# Editing a minibinder against a bacterial ester cyclase

Target, a bacterial ester cyclase: MTIFSRLVLAAAVLTGASGATAQTMTEAQARAAIAPWYSLFNVTSRGDVKTIQEQVLTPDYESCAGYLPGECWGRDTSIKVVGNFTNTIPDMKFDIKEVLVAGDRVVVRGEVTGTPAGDLFGVPHSGKSFRMMAIDIQTIKDGKISRTFHMENWLSALGQLRAR

Starting minibinder: MEKTLIKTIEREVKGHPAKIDVYEAENEDGDNVYIADFFVLFDGDGWYEAEEPLELSEDDFESFIASGAEYSVLEELYDEIAENR

Predicted starting complex, target first:
């Protein structure tokens, strides 16, 4: 066949090569998408709790801390709860240790520290600090977080606050 | 302290049914608070109640549940009962 057949095969290779740069979310892109959420849990980066969450979360966002039906909460509850944490644990810090990307999911492993300014979850104020592991599975939709499955080791944290 | 049951939250801990009875009350300072009583069911024995309830402000209670921290309290209750059986 003619020169065109050879050029068409070369063009097909080039079109295949151009498609090869389209890829799933990179770790850098994932960190950029979730960074405003984690800024809420650091005293030096804490901005307006409501404004940041309305920007970073979808309107239909769910936060899920358990496995039973009805253990997920909407964005309005998240806004209130995060605000309460910023008041109760004013020096709270979320230190990201690991970010893993799987399709539209971002897994974040972090270390949470804080010194409650008063009683926390029935544990009397003592001036003690806690350190606990937290793991989040963030679902990203259109550049925003649409769902967080989260686990924080409150058993360990509350035990540390009670310890004498 | 006078208290009124406003809801019961069903949970599960280590394969056992668990629940939290939530009361509304007024503390000695005149503030409205929630009182949370914790229970774990052991088959054959019935419901075991935590020795002390938790007194929480409305905001602390909402954060407590939304964070999943109630599971830590229920797991400690389970462990205490299981250890003493």
């Amino acid at each position: 066949m003619t020169i065109f057949s050879r050029l068409v095969l070369a063009a097909a290779v080039l079109t295949g090569a151009s498609g090869a740069t389209a890829q799933t979310m990179t770790e850098a892109q994932a960190r950029a998408a979730i960074a405003p959420w984690y800024s809420l849990f650091n005293v030096t980066s804490r901005g307006d709790v409501k404004t940041i969450q309305e920007q970073v979360l979808t309107p239909d966002y769910e936060s899920c801390a358990g496995y039973l039906p009805g253990e997920c909460w909407g964005r309005d509850t998240s806004i209130k709860v995060v605000g309460n944490f910023t008041n109760t644990i004013p020096d709270m810090k979320f230190d990201i240790k690991e970010v893993l990307v799987a399709g539209d999911r971002v897994v974040v492993r972090g270390e949470v520290t804080g010194t409650p300014a008063g009683d926390l979850f029935g544990v009397p104020h003592s001036g003690k600090s806690f350190r606990m592991m937290a793991i989040d599975i963030q679902t990203i939709k259109d550049g925003k977080i649409s769902r967080t499955f989260h686990m924080e080791n409150w058993l360990s944290a509350l035990g540390q606050l009670r310890a004498r | 302290m006078e208290k009124t049951l406003i809801k019961t939250i069903e949970r599960e801990v280590k394969g056992h049914p668990a629940k939290i009875d939530v009361y509304e009350a007024e503390n000695e300072d005149g503030d409205n608070v929630y009182i949370a009583d914790f229970f774990v069911l052991f088959d054959g024995d019935g419901w075991y109640e935590a020795e002390e309830p938790l007194e929480l402000s409305e905001d602390d209670f909402e954060s407590f549940i939304a964070s999943g921290a109630e599971y830590s309290v229920l797991e400690e209750l389970y462990d205490e009962i299981a250890e003493n059986r």

All structures and outcomes here come from computed predictions of the interface, not from measurements.

## S67N

Binder S67, in the first helix, lay against target F85 and W154. Bottom line on S67N: poorer predicted binding than the starting design, which remained the reference, meaning the best design so far. Asparagine still reached W154, but both it and binder S63 lost touch with F85. A larger polar group probably fitted badly between these aromatic rings.

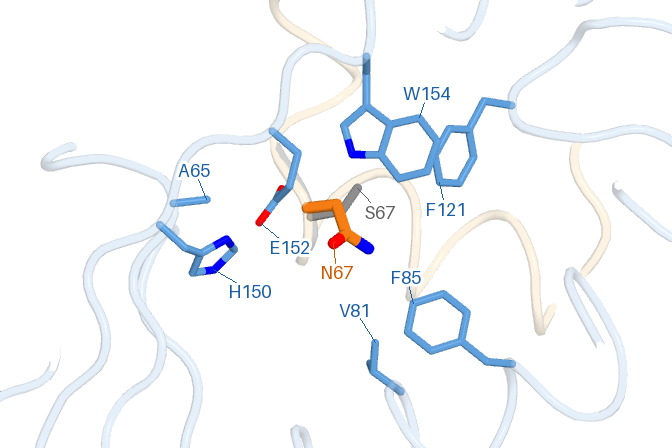
S67N near target F85 and W154, with the old side chain gray, the new one orange and target residues blue. Throughout, dashed lines are the polar contacts of just the one model drawn; the text follows the consensus of the predictions, so the two can differ.

## I35V, V40I and S72A

Binder I35 and V40, in the third strand, had no lasting target contact. S72, in the second helix, touched target L155 and hydrogen-bonded to its backbone. For this variant, the predicted affinity improved, and it became the reference.

A72 gave up the hydrogen bond but rested against both W154 and L155, while the strand positions stayed off the target. Binder D60 also gained a hydrogen bond to target N84, and binder E62 shifted its packing from target K80 to T77. Alanine plausibly suited the nonpolar patch, though no edit can be credited alone.

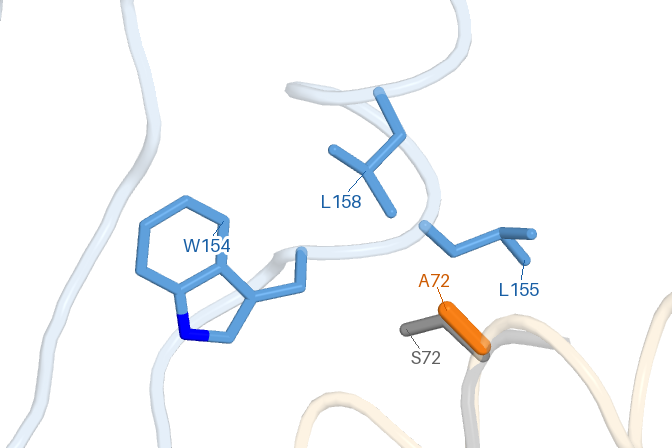
S72A beside target W154, L155 and L158.

## E75N

Binder E75, in the second helix, only grazed target L155. The E75N variant's predicted engagement with the target remained about steady, so the reference was kept. Asparagine made no persistent contact, suggesting that the glutamate had contributed little.

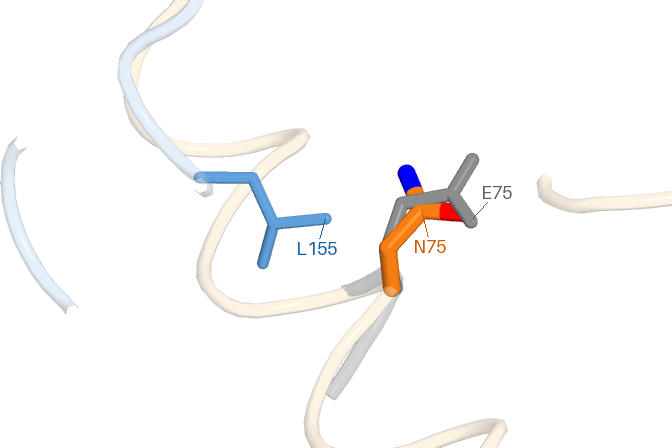
E75N near target L155.

## Y34K

Binder Y34 sat in the third strand without any regular target contact. Bottom line on Y34K: weaker predicted binding, and the edit was dropped. Lysine stayed off the target too, although binder E62 lost contact with target T77. The contacts hardly explain the result; the tyrosine may have supported the binder's fold.

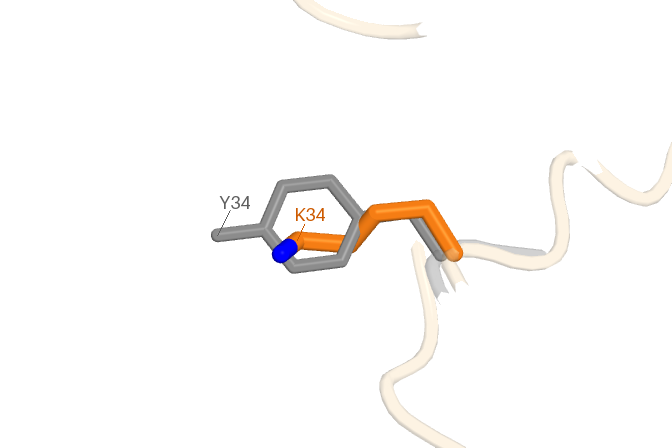
Y34K, with no target residue close enough to draw.

## F64Y, A66I and Y71F

In the binder's first helix, F64 touched target F121, and A66 touched target W73 and V81. Binder Y71, in the second helix, lay against target E71 and hydrogen-bonded to it. For this variant, the predicted affinity declined sharply, and the reference stood. No reliable binding arrangement emerged. Isoleucine may have crowded the space at 66, but the edits' effects cannot be separated here.

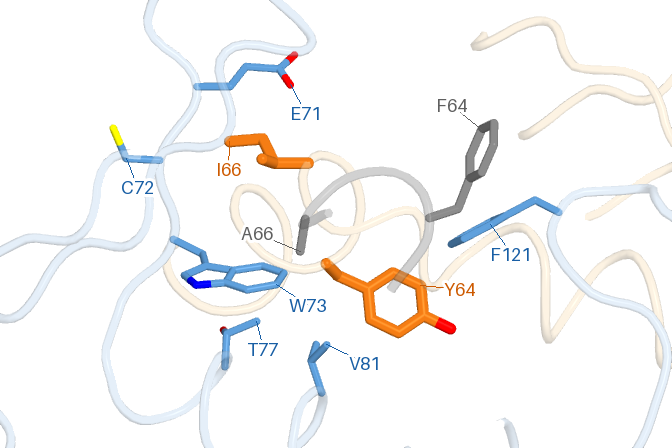
A66I and F64Y with target W73, V81 and F121.

## R11G, A66G and E76D

Binder R11, in the first strand, formed a salt bridge with target E71, and A66 met target W73 and V81. Binder E76, in the second helix, touched target L155 and paired with R162. This variant's modelled engagement faded greatly, and it was discarded.

The binder could not be placed with confidence. Glycine removes the charge at 11 and tends to loosen helices, while aspartate has less reach than glutamate. Any of these could have contributed.

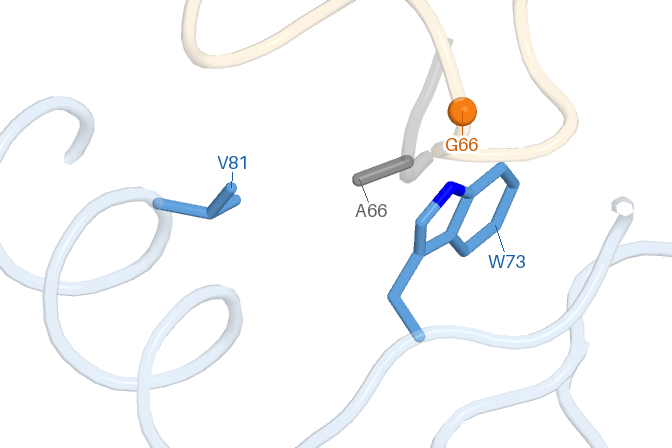
A66G near target W73 and V81, with the variant overlaid on the earlier design's pose.

## F64L

Binder F64 rested against F121, in a target loop. Bottom line on F64L: improved predicted binding, making this the new reference.

Leucine kept the F121 contact. Binder E75 now leaned on target L155 and binder E76 moved from L155 toward R162, while binder L56 left F121. The smaller hydrophobic side chain may have let the helices settle more comfortably.

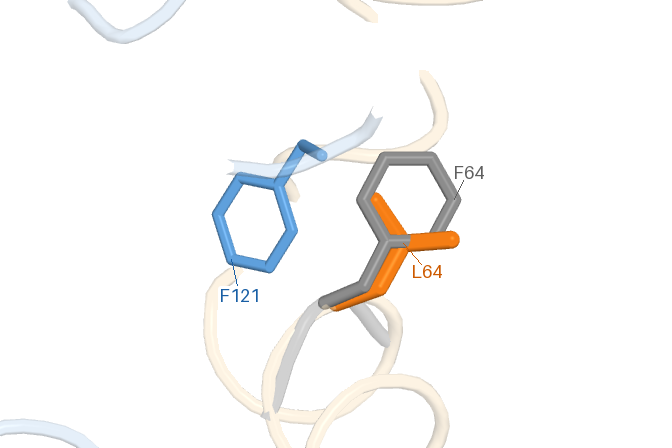
F64L beside target F121.

## L54H

Binder L54, in the fifth strand, also touched target F121. For the L54H variant, the computed affinity fell steeply, so leucine stayed.

Histidine met target G122 instead, and binder L56 returned to F121. Binder D60 and S63 lost their hydrogen bonds to target N84, and binder E76 stopped packing against R162. A polar ring was probably a poor partner for F121, with effects that spread across the interface.

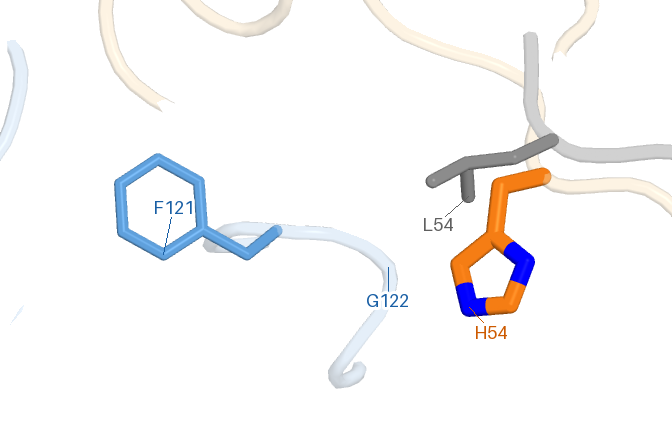
L54H near target F121 and G122.

## E76W

Binder E76 lay against target L158 and R162, forming a salt bridge with the latter. The E76W variant's expected engagement was essentially unchanged, and the reference was retained.

Tryptophan spread over target V123, L155, L158 and R162. However, the salt bridge vanished, binder L54 left target F121, and binder A72 left target W154. The added nonpolar contact seems to have roughly offset those losses.

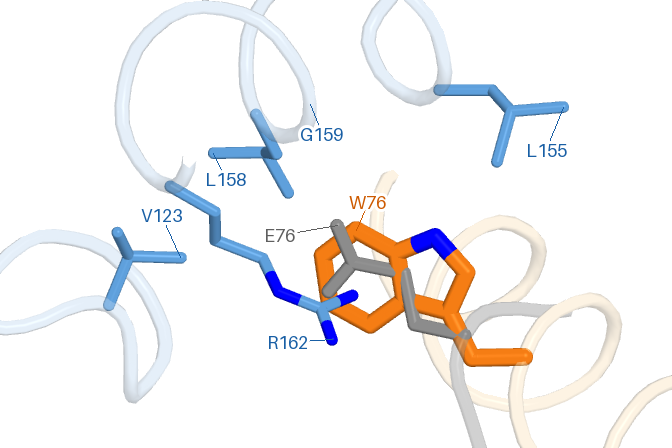
E76W among target V123, L155, L158 and R162.

## R11N

Binder R11 lay along target E71, the two joined by a salt bridge. Bottom line on R11N: much poorer predicted binding, so arginine was kept.

Asparagine touched target Y67 instead. Binder Y71 also lost its hold on target E71, and binder S63 came away from target F121. A short, neutral side chain presumably could not replace the charge pair anchoring this edge.

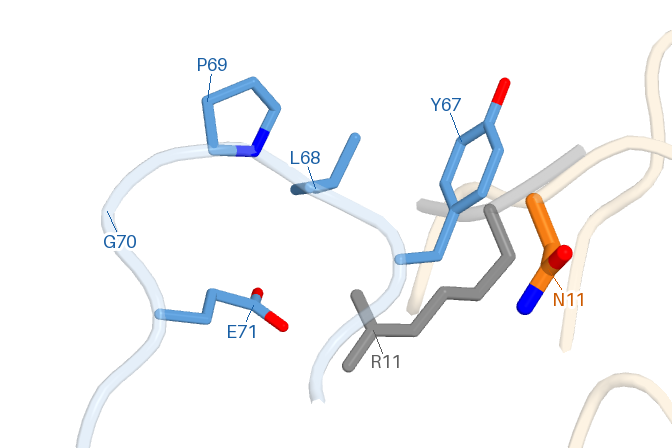
R11N beside the target loop from Y67 to E71.

## L54A, D59F and A69I

Binder L54 touched target F121, and D59, in the first helix, made a backbone hydrogen bond with target N84. Binder A69, in the second helix, sat against target F121 and W154. For this variant, the predicted affinity dropped severely, and no edit was carried forward.

The modelling gave no trustworthy complex. Lost packing at 54, a hydrophobic ring at 59 and crowding at 69 are all possible causes.

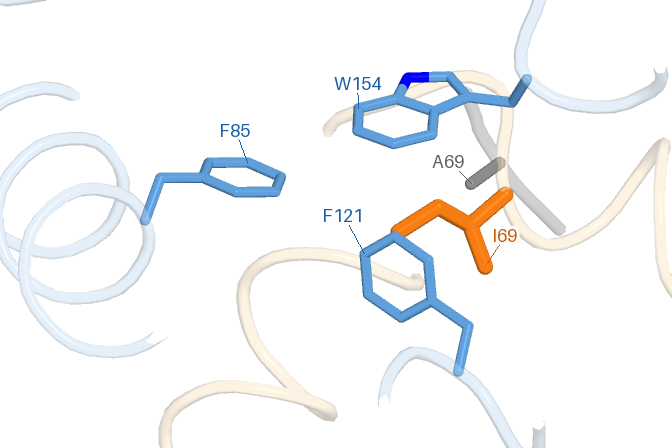
A69I near target F85, F121 and W154, with the variant superimposed on the earlier design's pose.

## L54W

This variant changed only binder L54, with its contact to target F121. Its predicted engagement faded, and the reference stayed in place.

Tryptophan reached both F121 and G122, but binder E76 no longer packed against target R162. The loss was milder than with histidine, suggesting that this position prefers a hydrophobic side chain of moderate size.

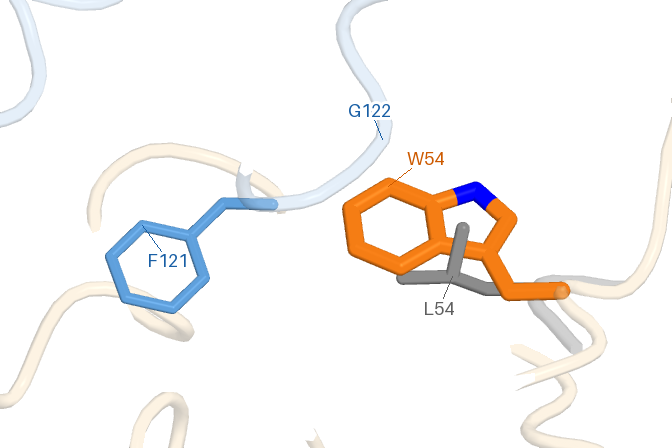
L54W beside target F121 and G122.

## Y71F

Binder Y71 touched target E71 and hydrogen-bonded to it. Bottom line on Y71F: predicted binding was largely unaffected, and the edit was not adopted.

Phenylalanine made no consistent target contact. Binder R11 stopped packing on target E71 but kept the salt bridge, and binder E70 moved away from that like charge. The tyrosine's hydrogen bond thus appeared dispensable, perhaps because repulsion eased too. This also points to the salt bridge as the main loss in R11N.

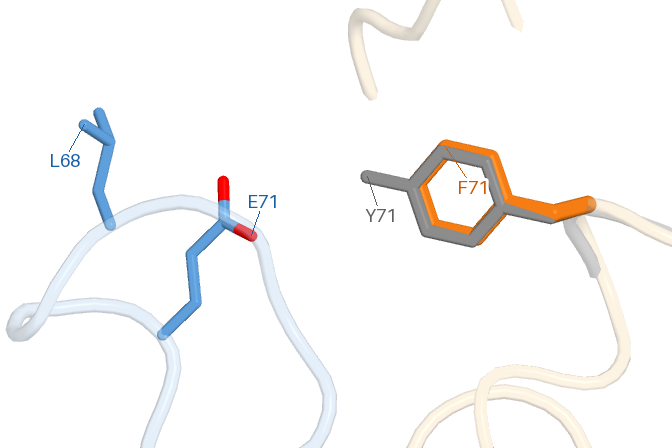
Y71F near target L68 and E71.

## G44D, L64F and A72D

Binder G44 sat in a loop with no stable target contact, L64 touched target F121, and A72 met target W154 and L155. For this variant, the modelled affinity declined greatly, leaving the reference unchanged.

D44 stayed off the target and F64 kept F121. D72 touched L155 and hydrogen-bonded to its backbone, but lost W154. Binder D60 switched from target N84 to F121, binder L56 replaced L54 against F121, and binder E75 left L155. Undoing F64L probably cost something, and a charge on the nonpolar patch may have cost more, though D72 was never tested alone.

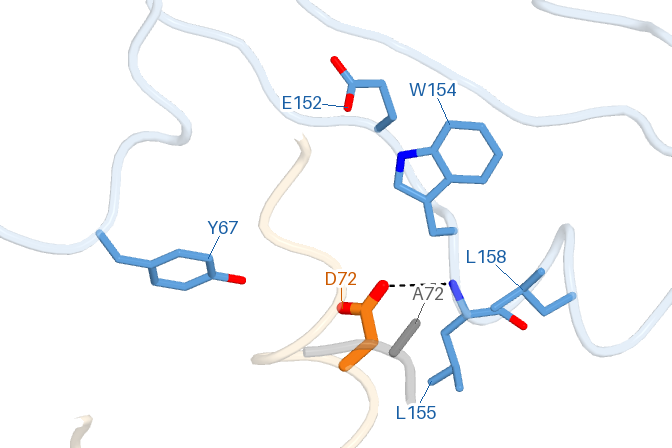
A72D with target E152, W154, L155 and L158.

## E62W

Binder E62, in the first helix, formed a salt bridge with target K80. The E62W variant's predicted engagement weakened, and it was set aside.

Tryptophan lay against target W73 and T77, while binder E58 took over the pairing with K80 and binder V73 reached target F121. Binder R11's packing and Y71's hydrogen bond with target E71 were lost. Since Y71F tolerated similar losses, the likelier cause was replacing a well-placed charge with a bulky ring.

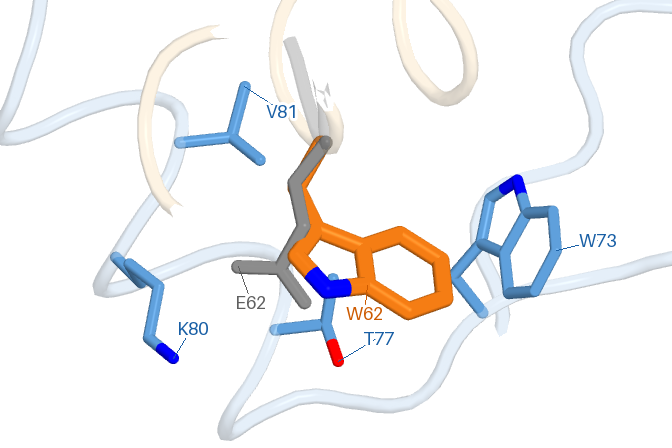
E62W near target W73, T77 and K80.

## The best design

The best design carried I35V, V40I, S72A and F64L. It had a confidently modelled interface and was predicted to bind far better than the start.

Final sequence: MEKTLIKTIEREVKGHPAKIDVYEAENEDGDNVYVADFFILFDGDGWYEAEEPLELSEDDFESLIASGAEYAVLEELYDEIAENR

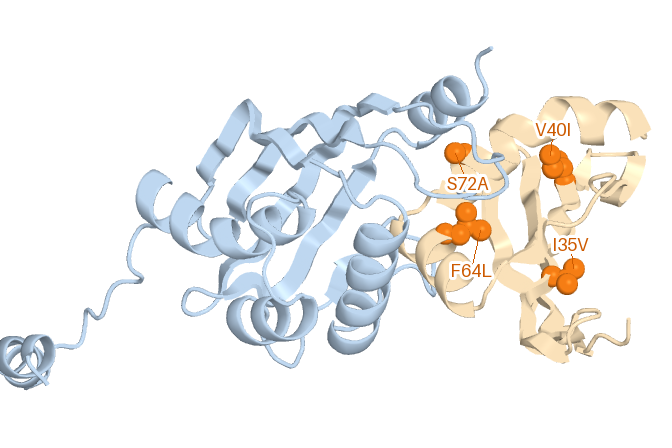
The final complex, with the target pale blue, the binder pale orange and side chains that differ from the start as orange spheres.

## What this target wants from a binder

The predictions favored small side chains facing target V81, F85, F121, W154 and L155, supplied by binder S63, A66, S67, A69 and A72. Among these, only position 67 was tested alone. Against target F121, leucine was preferred at both 54 and 64, while binder I65 covered target W73.

Around that core, the predictions favored a long positive side chain at binder 11 for target E71, an acid at 62 for target K80, and hydrogen bonds from D59, D60 and S63 to target N84. Binder positions 71, 75 and 76 tolerated the single edits tried.

The changes to avoid, as modelled, were removing R11's charge, putting histidine or tryptophan at 54, tryptophan at 62 or asparagine at 67, and replacing Y34 with lysine. Broader contact from a bigger side chain was not enough to improve predicted binding.